Substitutions in an antibody Fv modelled against a DUF3846 protein

The starting design was an antibody Fv that sat against a DUF3846 domain-containing protein from Burkholderiaceae, with its heavy CDR-H3 loop along one of the target's strands.

Target sequence: MAGDTTSGVHMAEILGIDASRRPIVFTRYETENLDLLQGAVDGDISVRKLGDGRFLVLNEDGELRQLPLNALATALLGESVFGTVVLLTGEEADKYL

Starting design: VH: QVQLVQSGAEVKKPGSSVKVSCKASGGNFRDYAMSWVRQAPGQGLEWMGWILVRFGKTNYAQKFQGRVIITADESSNTAYMELNSLKSEDTAVYYCAKGSYYYDDFYGVISIIAIHIWGQGTMVTVSS VL: DIVLTQTPLSLPVSLGDQASISCRSSQSWVDYRGRTFFHWYLQKPGQSPKLLIYKVSKRYSGVPDRFSGSGSGTDFTLKISRVEAEDLGVYFCSQNDENNRITFGAGTKLELK

Backbone model:
């Protein structure tokens, strides 16, 4: 990260139902970033704020689609979360939502 | 799996009240959006209201505003619907029904999506 | 409040027929993310209602692909490509309004000729 703090830096992770954590690379184009989030959760999104200021982006239809429980995301939020989710920092969440 | 089991049938006099219970098992009751929907004999479905258990927040159909009280007891995983000032027109099967919903904390929006789990129904008969 | 008008109120069919049920809403509403909360339910004789289609066209888990929903604005349609005996019953459309209140249509009875 030497000398470059403005481009290519991701502030988000894809959290799989298998507890995997993979970075997501955002572009400077906000419409493409929403598409990335929707692609990552495979559907329409809902956004929750965590107690530590991070945001959890989840599939709003996860329960209706009977997606598998995401144990890590459930523990982070304190309520049942289904399917793959994205963790975002609160500082720049408005750029991606 | 989520299951909803309702209290038994009731026969009531006009002017009285009824309180129907709905016990949930499975899932996390605190996460429920619980609707009450009634169906008069041979008639269609009529939504009465819902409660978001986590927040204790209710919303009632205009027709029932002032006559219906929907509550939830987290300690017993049970939702209740109380209908006051009963009339013969209130004779119906009363369903509790769990819906899916989300809260978007970024935009401050609550959205109810769809009802997908239904109780077995409770017949309430109002007659003199 | 939203008013939902279903047509027809009764739909006699033979098994294997295609069936089509219409529902017209008194209000065209789309939320802040472009979603339409319009749904279809089936109530079989002697049973509680069951969800078939949510958000216009999405099949609920376990619903066969012979069921399809479509529509926009105020006009919505449920189609069954080949009616089976287990599909008989009363179909209800439903819509949520901007205040998360729910309305049901009057129902369409799908029955054998």
């Amino acid at each position: 990260m030497a000398g470059d703090t403005t481009s290519g830096v991701h502030m988000a992770e894809i959290l799989g139902i298998d507890a995997s954590r993979r970075p997501i690379v955002f572009t400077r184009y906000e419409t493409e970033n929403l598409d990335l989030l929707q692609g990552a959760v495979d559907g329409d999104i809902s956004v929750r704020k965590l107690g530590d200021g991070r945001f959890l982006v989840l599939n709003e239809d996860g329960e209706l689609r009977q997606l598998p429980l995401n144990a890590l995301a459930t523990a982070l939020l304190g309520e049942s979360v289904f399917g793959t989710v994205v963790l975002l920092t609160g500082e720049e969440a408005d750029k991606y939502l | 799996q989520v299951q909803l089991v309702q209290s038994g049938a009731e026969v009531k006099k006009p002017g009285s009240s009824v309180k129907v219970s709905c016990k949930a098992s499975g899932g996390n009751f605190r996460d429920y959006a619980m609707s009450w929907v009634r169906q008069a004999p041979g008639q269609g479905l009529e939504w009465m209201g819902w409660i978001l258990v986590r927040f204790g927040k209710t919303n009632y159909a205009q027709k029932f505003q002032g006559r219906v009280i929907i509550t939830a007891d987290e300690s017993s995983n049970t939702a209740y619907m109380e209908l006051n000032s009963l009339k013969s027109e209130d004779t119906a099967v009363y369903y509790c029904a769990k819906g899916s919903y989300y809260y978007d904390d970024f935009y401050g929006v609550i959205s109810i999506i769809a009802i997908h789990i239904w109780g077995q129904g409770t017949m309430v008969t109002v007659s003199s | 409040d939203i008013v939902l008008t279903q047509t027809p109120l009764s739909l006699p069919v033979s098994l294997g027929d295609q069936a089509s049920i219409s529902c017209r809403s008194s209000q065209s509403w789309v939320d802040y993310r472009g979603r339409t909360f319009f749904h279809w339910y089936l109530q079989k004789p002697g049973q509680s209602p069951k969800l078939l289609i949510y958000k216009v066209s999405k099949r609920y888990s376990g619903v066969p692909d012979r069921f399809s929903g479509s529509g926009s604005g105020t006009d919505f349609t449920l189609k069954i490509s080949r009616v089976e005996a287990e599909d008989l019953g009363v179909y209800f459309c439903s819509q949520n309004d901007e205040n998360n209140r729910i309305t049901f249509g009057a129902g369409t009875k799908l029955e054998l000729k």

All structures and binding effects described here came from computational prediction, not laboratory measurement. Numbering runs sequentially along each chain. Antibody residues are labelled heavy or light, and unlabelled residues belong to the target.

CDR-H3 followed the strand from Ser46 to Lys49 and reached Phe55, Ala93, Asp94 and Leu97. The light chain faced the acidic Asp44, Glu60 and Asp61, both chains touched Leu64, and heavy CDR-H1 and CDR-H2 met Glu79. Each variant was made from, and compared with, the best design so far, termed the reference.

1. The first variant combined heavy aspartate 31 to threonine with light arginine 35 to asparagine, and predicted binding worsened greatly. Heavy Asp31 had hydrogen-bonded to the Ser80 backbone, while light Arg35 had formed a salt bridge with Glu60. The variant could not be placed reliably. Losing a positive charge beside an acidic surface was a plausible cause, though not an isolated one.

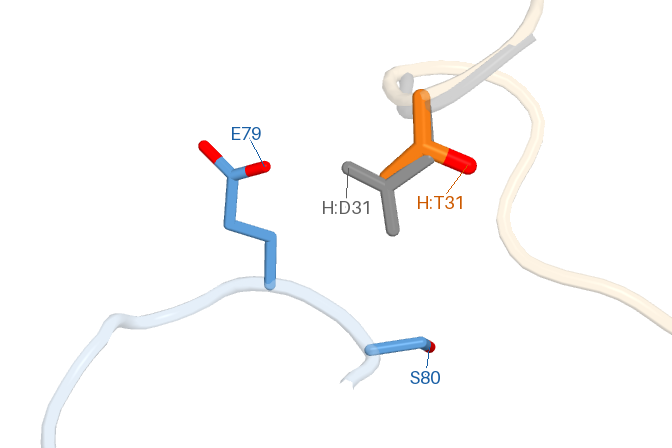
Heavy aspartate 31 to threonine, laid onto the reference pose near Glu79 and Ser80, with the old side chain gray, the new one orange and target residues blue. Each close-up shows one of several predicted models, with close polar atoms joined by dashes; a bond that most other predictions lack is treated as absent in the text.

2. With heavy aspartate 31 to asparagine and heavy arginine 54 to phenylalanine, the Fv was predicted to track the reference closely, and the reference was kept. Heavy Asn31 only grazed Glu79, and heavy Phe54 gave up the salt bridge to it without finding another partner. Relief of the repulsion between heavy Asp31 and Glu79 may have offset that loss.

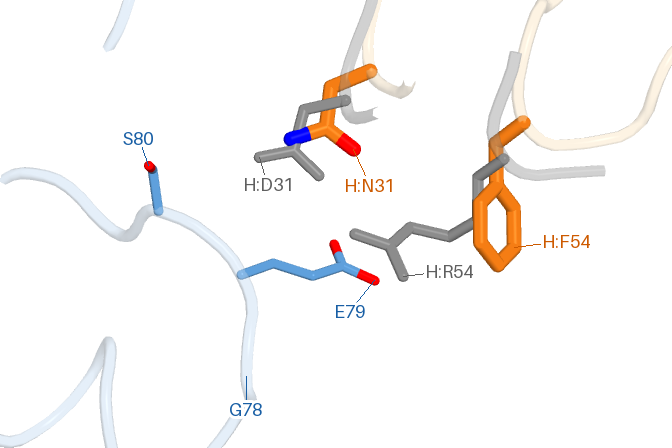
Heavy aspartate 31 to asparagine and heavy arginine 54 to phenylalanine, with Gly78, Glu79 and Ser80.

3. When heavy aspartate 31 to glycine, heavy histidine 116 to asparagine and light tyrosine 54 to serine were combined, the modelled interaction suffered badly. No dependable arrangement emerged. Heavy His116 had rested against Glu63 and Leu64, and the framework residue light Tyr54 against Asp61 and Leu64, so smaller side chains may have left the leucine poorly covered.

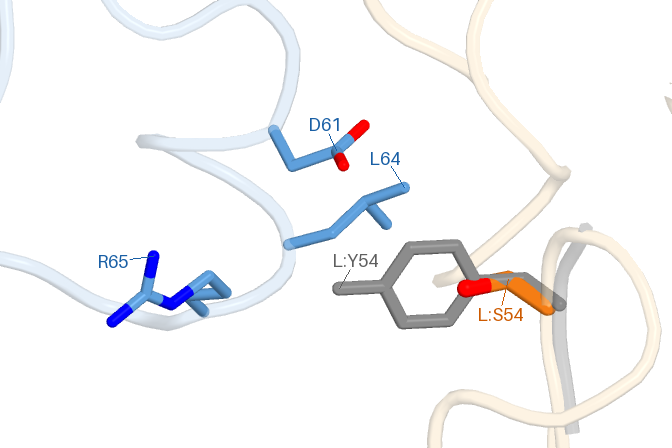
Light tyrosine 54 to serine, laid onto the reference pose beside Asp61, Leu64 and Arg65.

4. The variant carrying light tyrosine 54 to lysine and light tyrosine 60 to phenylalanine was predicted to bind far less tightly. Both tyrosines had touched Leu64, and the new complex was too uncertain to interpret. Lysine might have complemented Asp61, but it lacks a flat ring to lay against leucine.

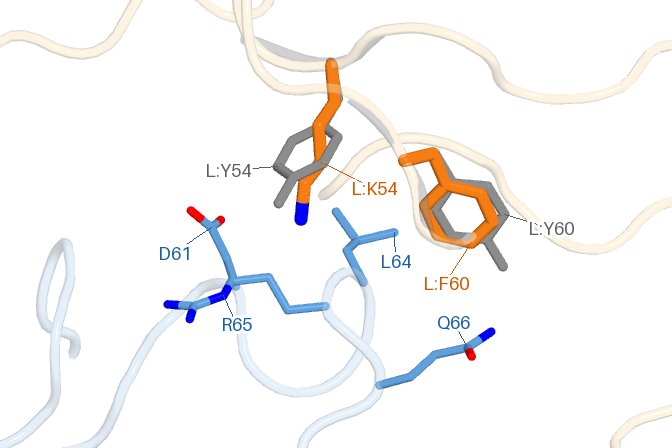
Light tyrosine 54 to lysine and light tyrosine 60 to phenylalanine, laid onto the reference pose near Asp61, Leu64, Arg65 and Gln66.

5. According to the model, heavy aspartate 31 to histidine with heavy aspartate 105 to tyrosine probably impaired recognition severely. Heavy Asp105 had formed a salt bridge with Arg48 and hydrogen bonds to the backbone of Val47 and Lys49. A bulky, neutral ring could not supply that charge pairing, which may explain why no trustworthy placement was found.

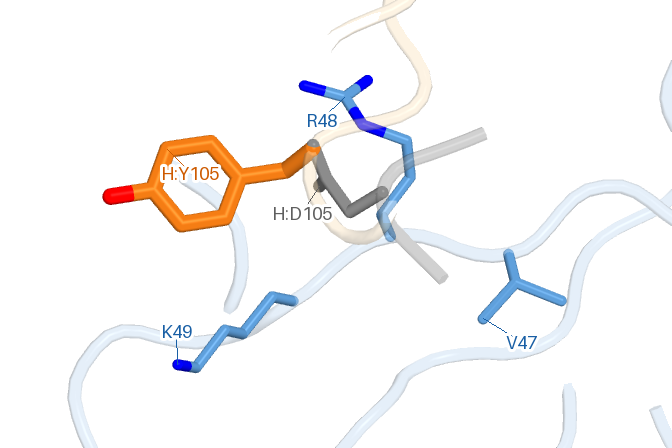
Heavy aspartate 105 to tyrosine, with Val47, Arg48 and Lys49.

6. For light lysine 55 to asparagine with light serine 61 to threonine, computed binding worsened. Light Lys55 had bridged Asp44, Glu60 and Asp61, whereas asparagine merely brushed the latter two. Light Thr61 stayed against Gln66 but moved its hydrogen bond to the Leu64 backbone. Light Lys58 picked up salt bridges to Asp44 and Asp61, apparently without making good the loss.

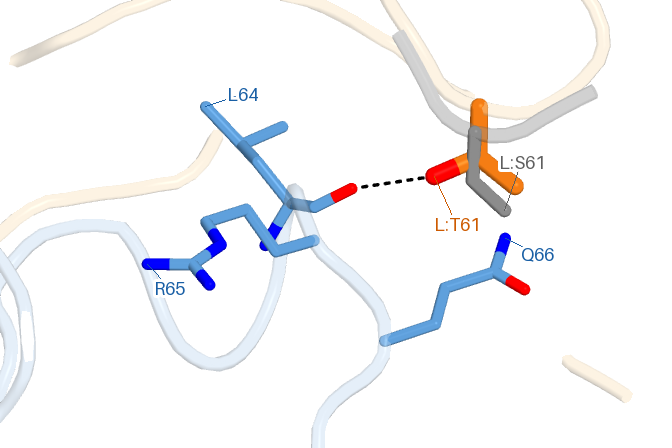
Light serine 61 to threonine, with Leu64, Arg65 and Gln66.

7. With heavy aspartate 31 to glycine and light serine 61 to valine, the Fv was expected to match the reference, which again stayed. Heavy Gly31 made no lasting contact, and light Val61 touched Gln66 without the serine's hydrogen bond. Neither original side chain therefore appeared essential.

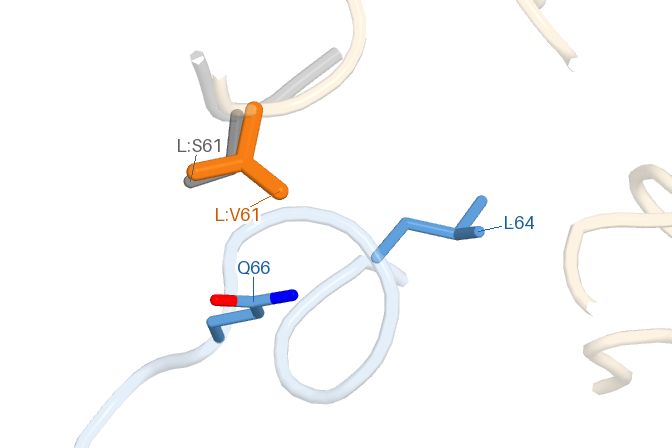
Light serine 61 to valine, with Leu64 and Gln66.

8. On combining heavy aspartate 104 to histidine with light tyrosine 54 to phenylalanine, the predicted interaction suffered. Heavy His104 added Ser46 to the existing Val47 contact, and light Phe54 still lay against Asp61 and Leu64. Light Lys55 and light Lys58 gained contacts with Asp61, while light Arg33 left Ile45. These mixed changes did not clearly explain the decline.

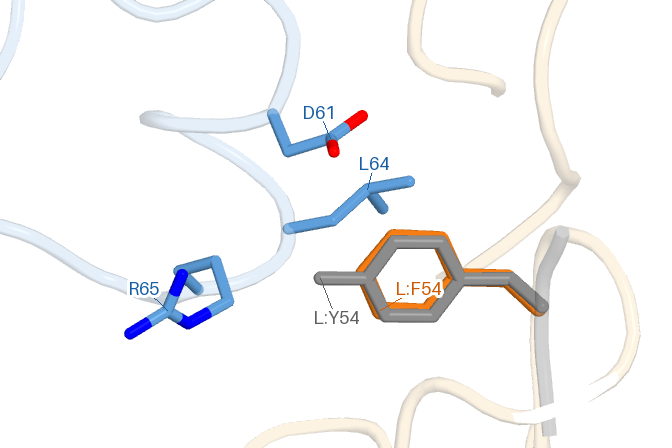
Light tyrosine 54 to phenylalanine, with Asp61, Leu64 and Arg65.

9. The variant with heavy tyrosine 107 to glutamine and light tyrosine 54 to glycine bound far less tightly in the prediction. Heavy Gln107 lost the tyrosine's hydrogen bond to the Leu97 backbone. Light Gly54 no longer reached Asp61 or Leu64, and heavy Ile113 also left Leu64. A new salt bridge from light Lys58 to Asp44 seemed poor compensation for weakening both sites.

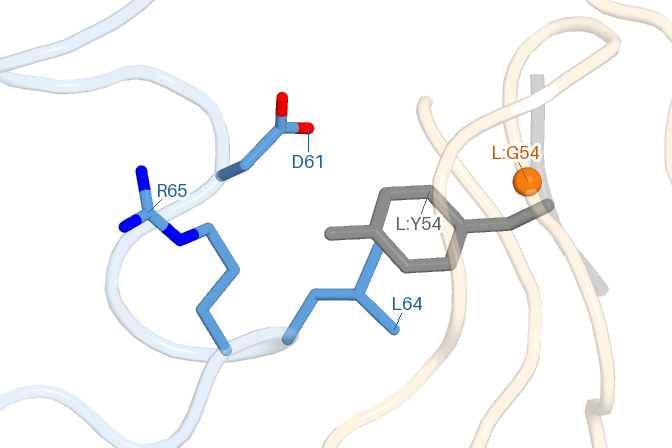
Light tyrosine 54 to glycine, with Asp61, Leu64 and Arg65.

10. Heavy serine 100 to glutamine with light tyrosine 54 to lysine probably harmed recognition greatly, as modelled. Both original residues had adjoined Leu64, and the variant's position was left unresolved. Its resemblance to variant 4 cast suspicion on the shared lysine, although glutamine might also have crowded the site.

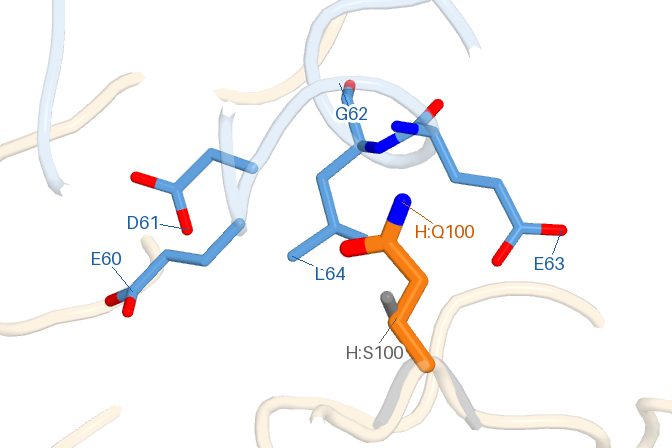
Heavy serine 100 to glutamine, laid onto the reference pose beside the stretch from Glu60 to Leu64.

11. Heavy aspartate 104 to tyrosine was paired with light tyrosine 54 to isoleucine, and predicted binding fell sharply. No credible complex was obtained. Hydrophobicity alone may not have replaced the light-chain ring against Asp61 and Leu64, or tyrosine may have been too large beside Val47.

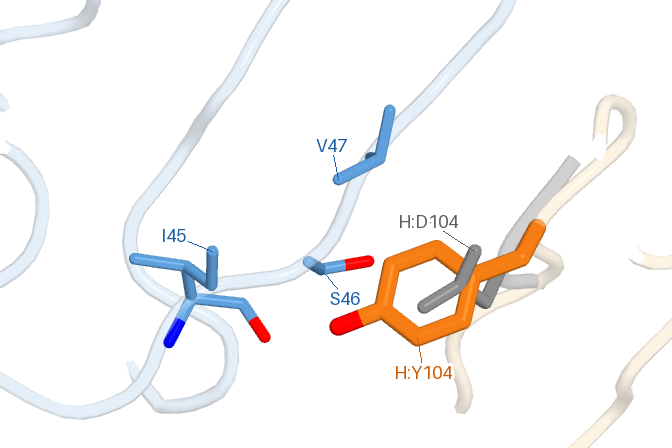
Heavy aspartate 104 to tyrosine, with Ile45, Ser46 and Val47.

12. Carrying heavy aspartate 31 to asparagine, heavy phenylalanine 106 to leucine and heavy tyrosine 107 to tryptophan, the Fv was predicted to underperform the reference. Heavy Leu106 kept Phe55 and Leu97 but no longer reached Ala93 or Asp94, and heavy Trp107 lost the hydrogen bond to Leu97. Heavy Asn31 skimmed Glu79 as in variant 2, making the CDR-H3 substitutions the likelier cause.

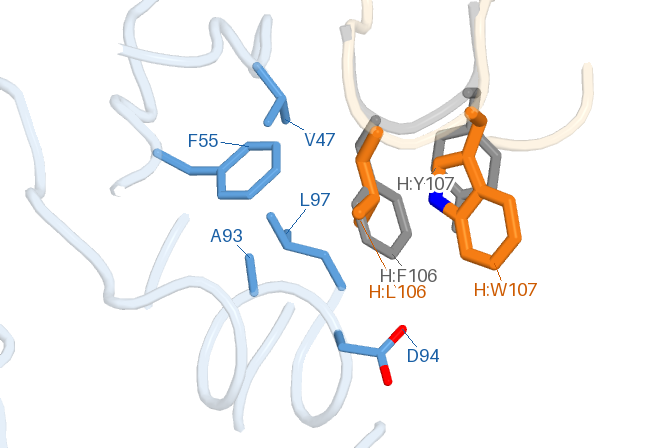
Heavy phenylalanine 106 to leucine and heavy tyrosine 107 to tryptophan, with Val47, Phe55, Ala93, Asp94 and Leu97.

13. With heavy tyrosine 103 to arginine and light tyrosine 60 to serine, the modelled interaction benefited, and this variant became the reference. Heavy Tyr103 had hardly engaged the strand. Arginine made a backbone hydrogen bond with Val47 and a salt bridge with Glu79, and lay against Arg48 despite their like charges. These gains presumably outweighed the release of Leu64 by light Ser60 and heavy Ser100, and of Gln66 by light Ser61.

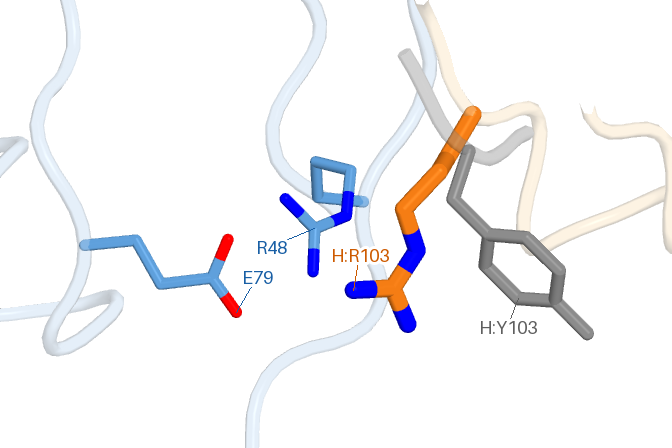
Heavy tyrosine 103 to arginine, with Arg48 and Glu79.

14. The variant with heavy aspartate 105 to leucine and heavy tyrosine 107 to leucine was predicted to bind far less tightly than the new reference. Heavy Leu105 touched Val47, Lys49 and Phe55 but forfeited the Arg48 salt bridge and the hydrogen bonds to the strand. Heavy Leu107 left Leu97, and heavy Arg103 and heavy Asp104 came away from Val47. Although heavy Asp31 regained Ser80, nonpolar contact seemed unable to replace the loop's polar anchors.

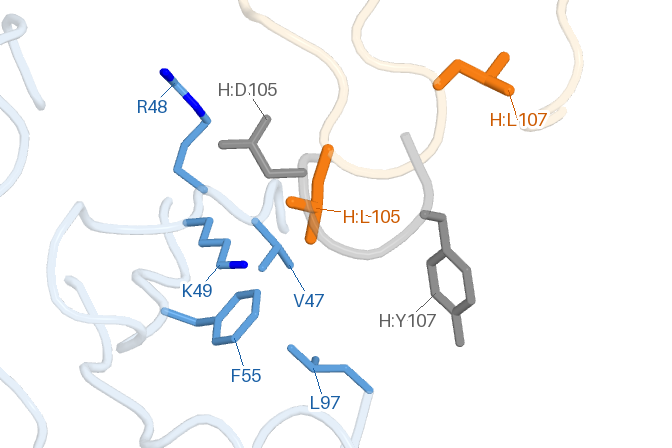
Heavy aspartate 105 to leucine and heavy tyrosine 107 to leucine, with Val47, Arg48, Lys49, Phe55 and Leu97.

15. By the model's account, heavy serine 100 to leucine with heavy aspartate 105 to leucine probably damaged recognition severely. The Fv could not be positioned with any certainty. Heavy Ser100 had only skimmed Glu63 and Leu64, so the loss of the Arg48 salt bridge again looked important, though added bulk could have contributed.

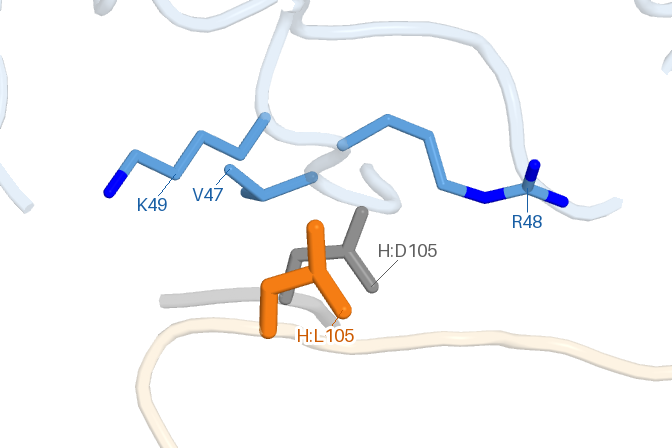
Heavy aspartate 105 to leucine, with Val47, Arg48 and Lys49.

16. For heavy serine 100 to asparagine with light arginine 35 to lysine, predicted binding improved, and both substitutions entered the reference. Heavy Asn100 remained marginal to Glu63 and Leu64. Light Lys35, like the arginine, lay against Asp44 and Glu60 and formed a salt bridge with the latter. The unchanged contacts left the gain unexplained.

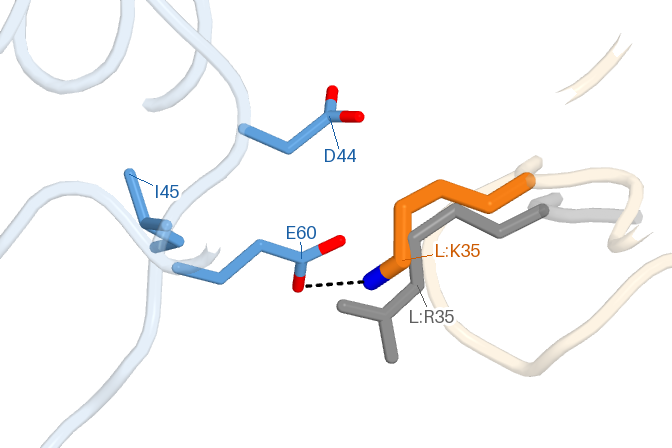
Light arginine 35 to lysine, with Asp44, Ile45 and Glu60.

17. With heavy asparagine 100 to serine, heavy tyrosine 102 to phenylalanine and heavy histidine 116 to aspartate, the Fv was predicted to outbind the reference and replaced it. The restored heavy Ser100 now hydrogen-bonded to Glu63, heavy Phe102 kept Ser46 and Glu60, and heavy Asp116 kept Leu64 despite nearing the like-charged Glu63. Heavy Phe106 gained Val47, while heavy Arg103 lost its backbone bond there and heavy Ile113 left Glu60. The new hydrogen bond may have helped, but no single substitution could be credited.

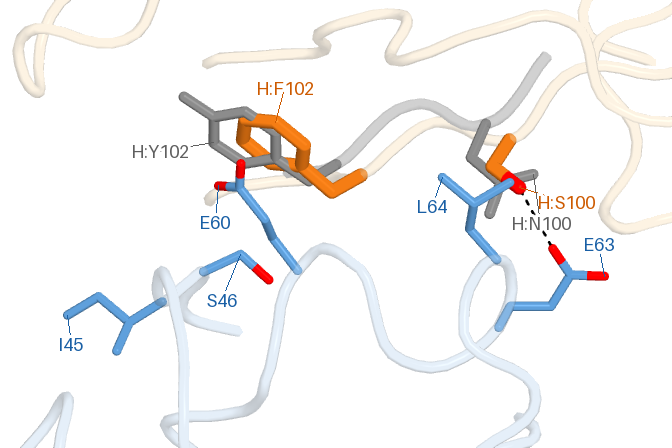
Heavy tyrosine 102 to phenylalanine and heavy asparagine 100 to serine, with Ile45, Ser46, Glu60, Glu63 and Leu64.

Variant 17 was the best overall, with a confidently modelled interface and far better predicted binding than the start. It differed from the start in heavy Phe102, heavy Arg103, heavy Asp116, light Lys35 and light Ser60.

Final design: VH: QVQLVQSGAEVKKPGSSVKVSCKASGGNFRDYAMSWVRQAPGQGLEWMGWILVRFGKTNYAQKFQGRVIITADESSNTAYMELNSLKSEDTAVYYCAKGSYFRDDFYGVISIIAIDIWGQGTMVTVSS VL: DIVLTQTPLSLPVSLGDQASISCRSSQSWVDYRGKTFFHWYLQKPGQSPKLLIYKVSKRSSGVPDRFSGSGSGTDFTLKISRVEAEDLGVYFCSQNDENNRITFGAGTKLELK

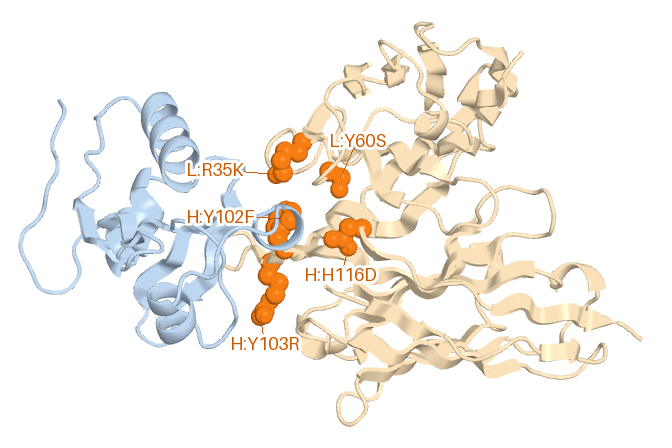
The final complex, with the target pale blue, the Fv pale orange and side chains that differ from the start as orange spheres.

Since substitutions were always combined, the preferences of this target remained inferences. The predictions favored positive side chains facing its acidic surface: lysine at light 35 and light 55 for Asp44, Glu60 and Asp61, and arginine at heavy 103 for Glu79, with the untested heavy Lys98 pairing with Glu63. Along the strand they favored aspartate at heavy 104 and especially at heavy 105, opposite Arg48. Rings suited the remaining anchors: phenylalanine at heavy 106 against Phe55 and its neighbors, tyrosine at heavy 107 bonding to the Leu97 backbone, and tyrosine at light 54 over Asp61 and Leu64. Heavy 100 was best kept small and polar, whereas heavy 31 and light 61 allowed some latitude. The predictions argued against neutralizing light 35, light 55 or heavy 105, putting bulky residues at heavy 100 or heavy 104, and above all removing the ring at light 54.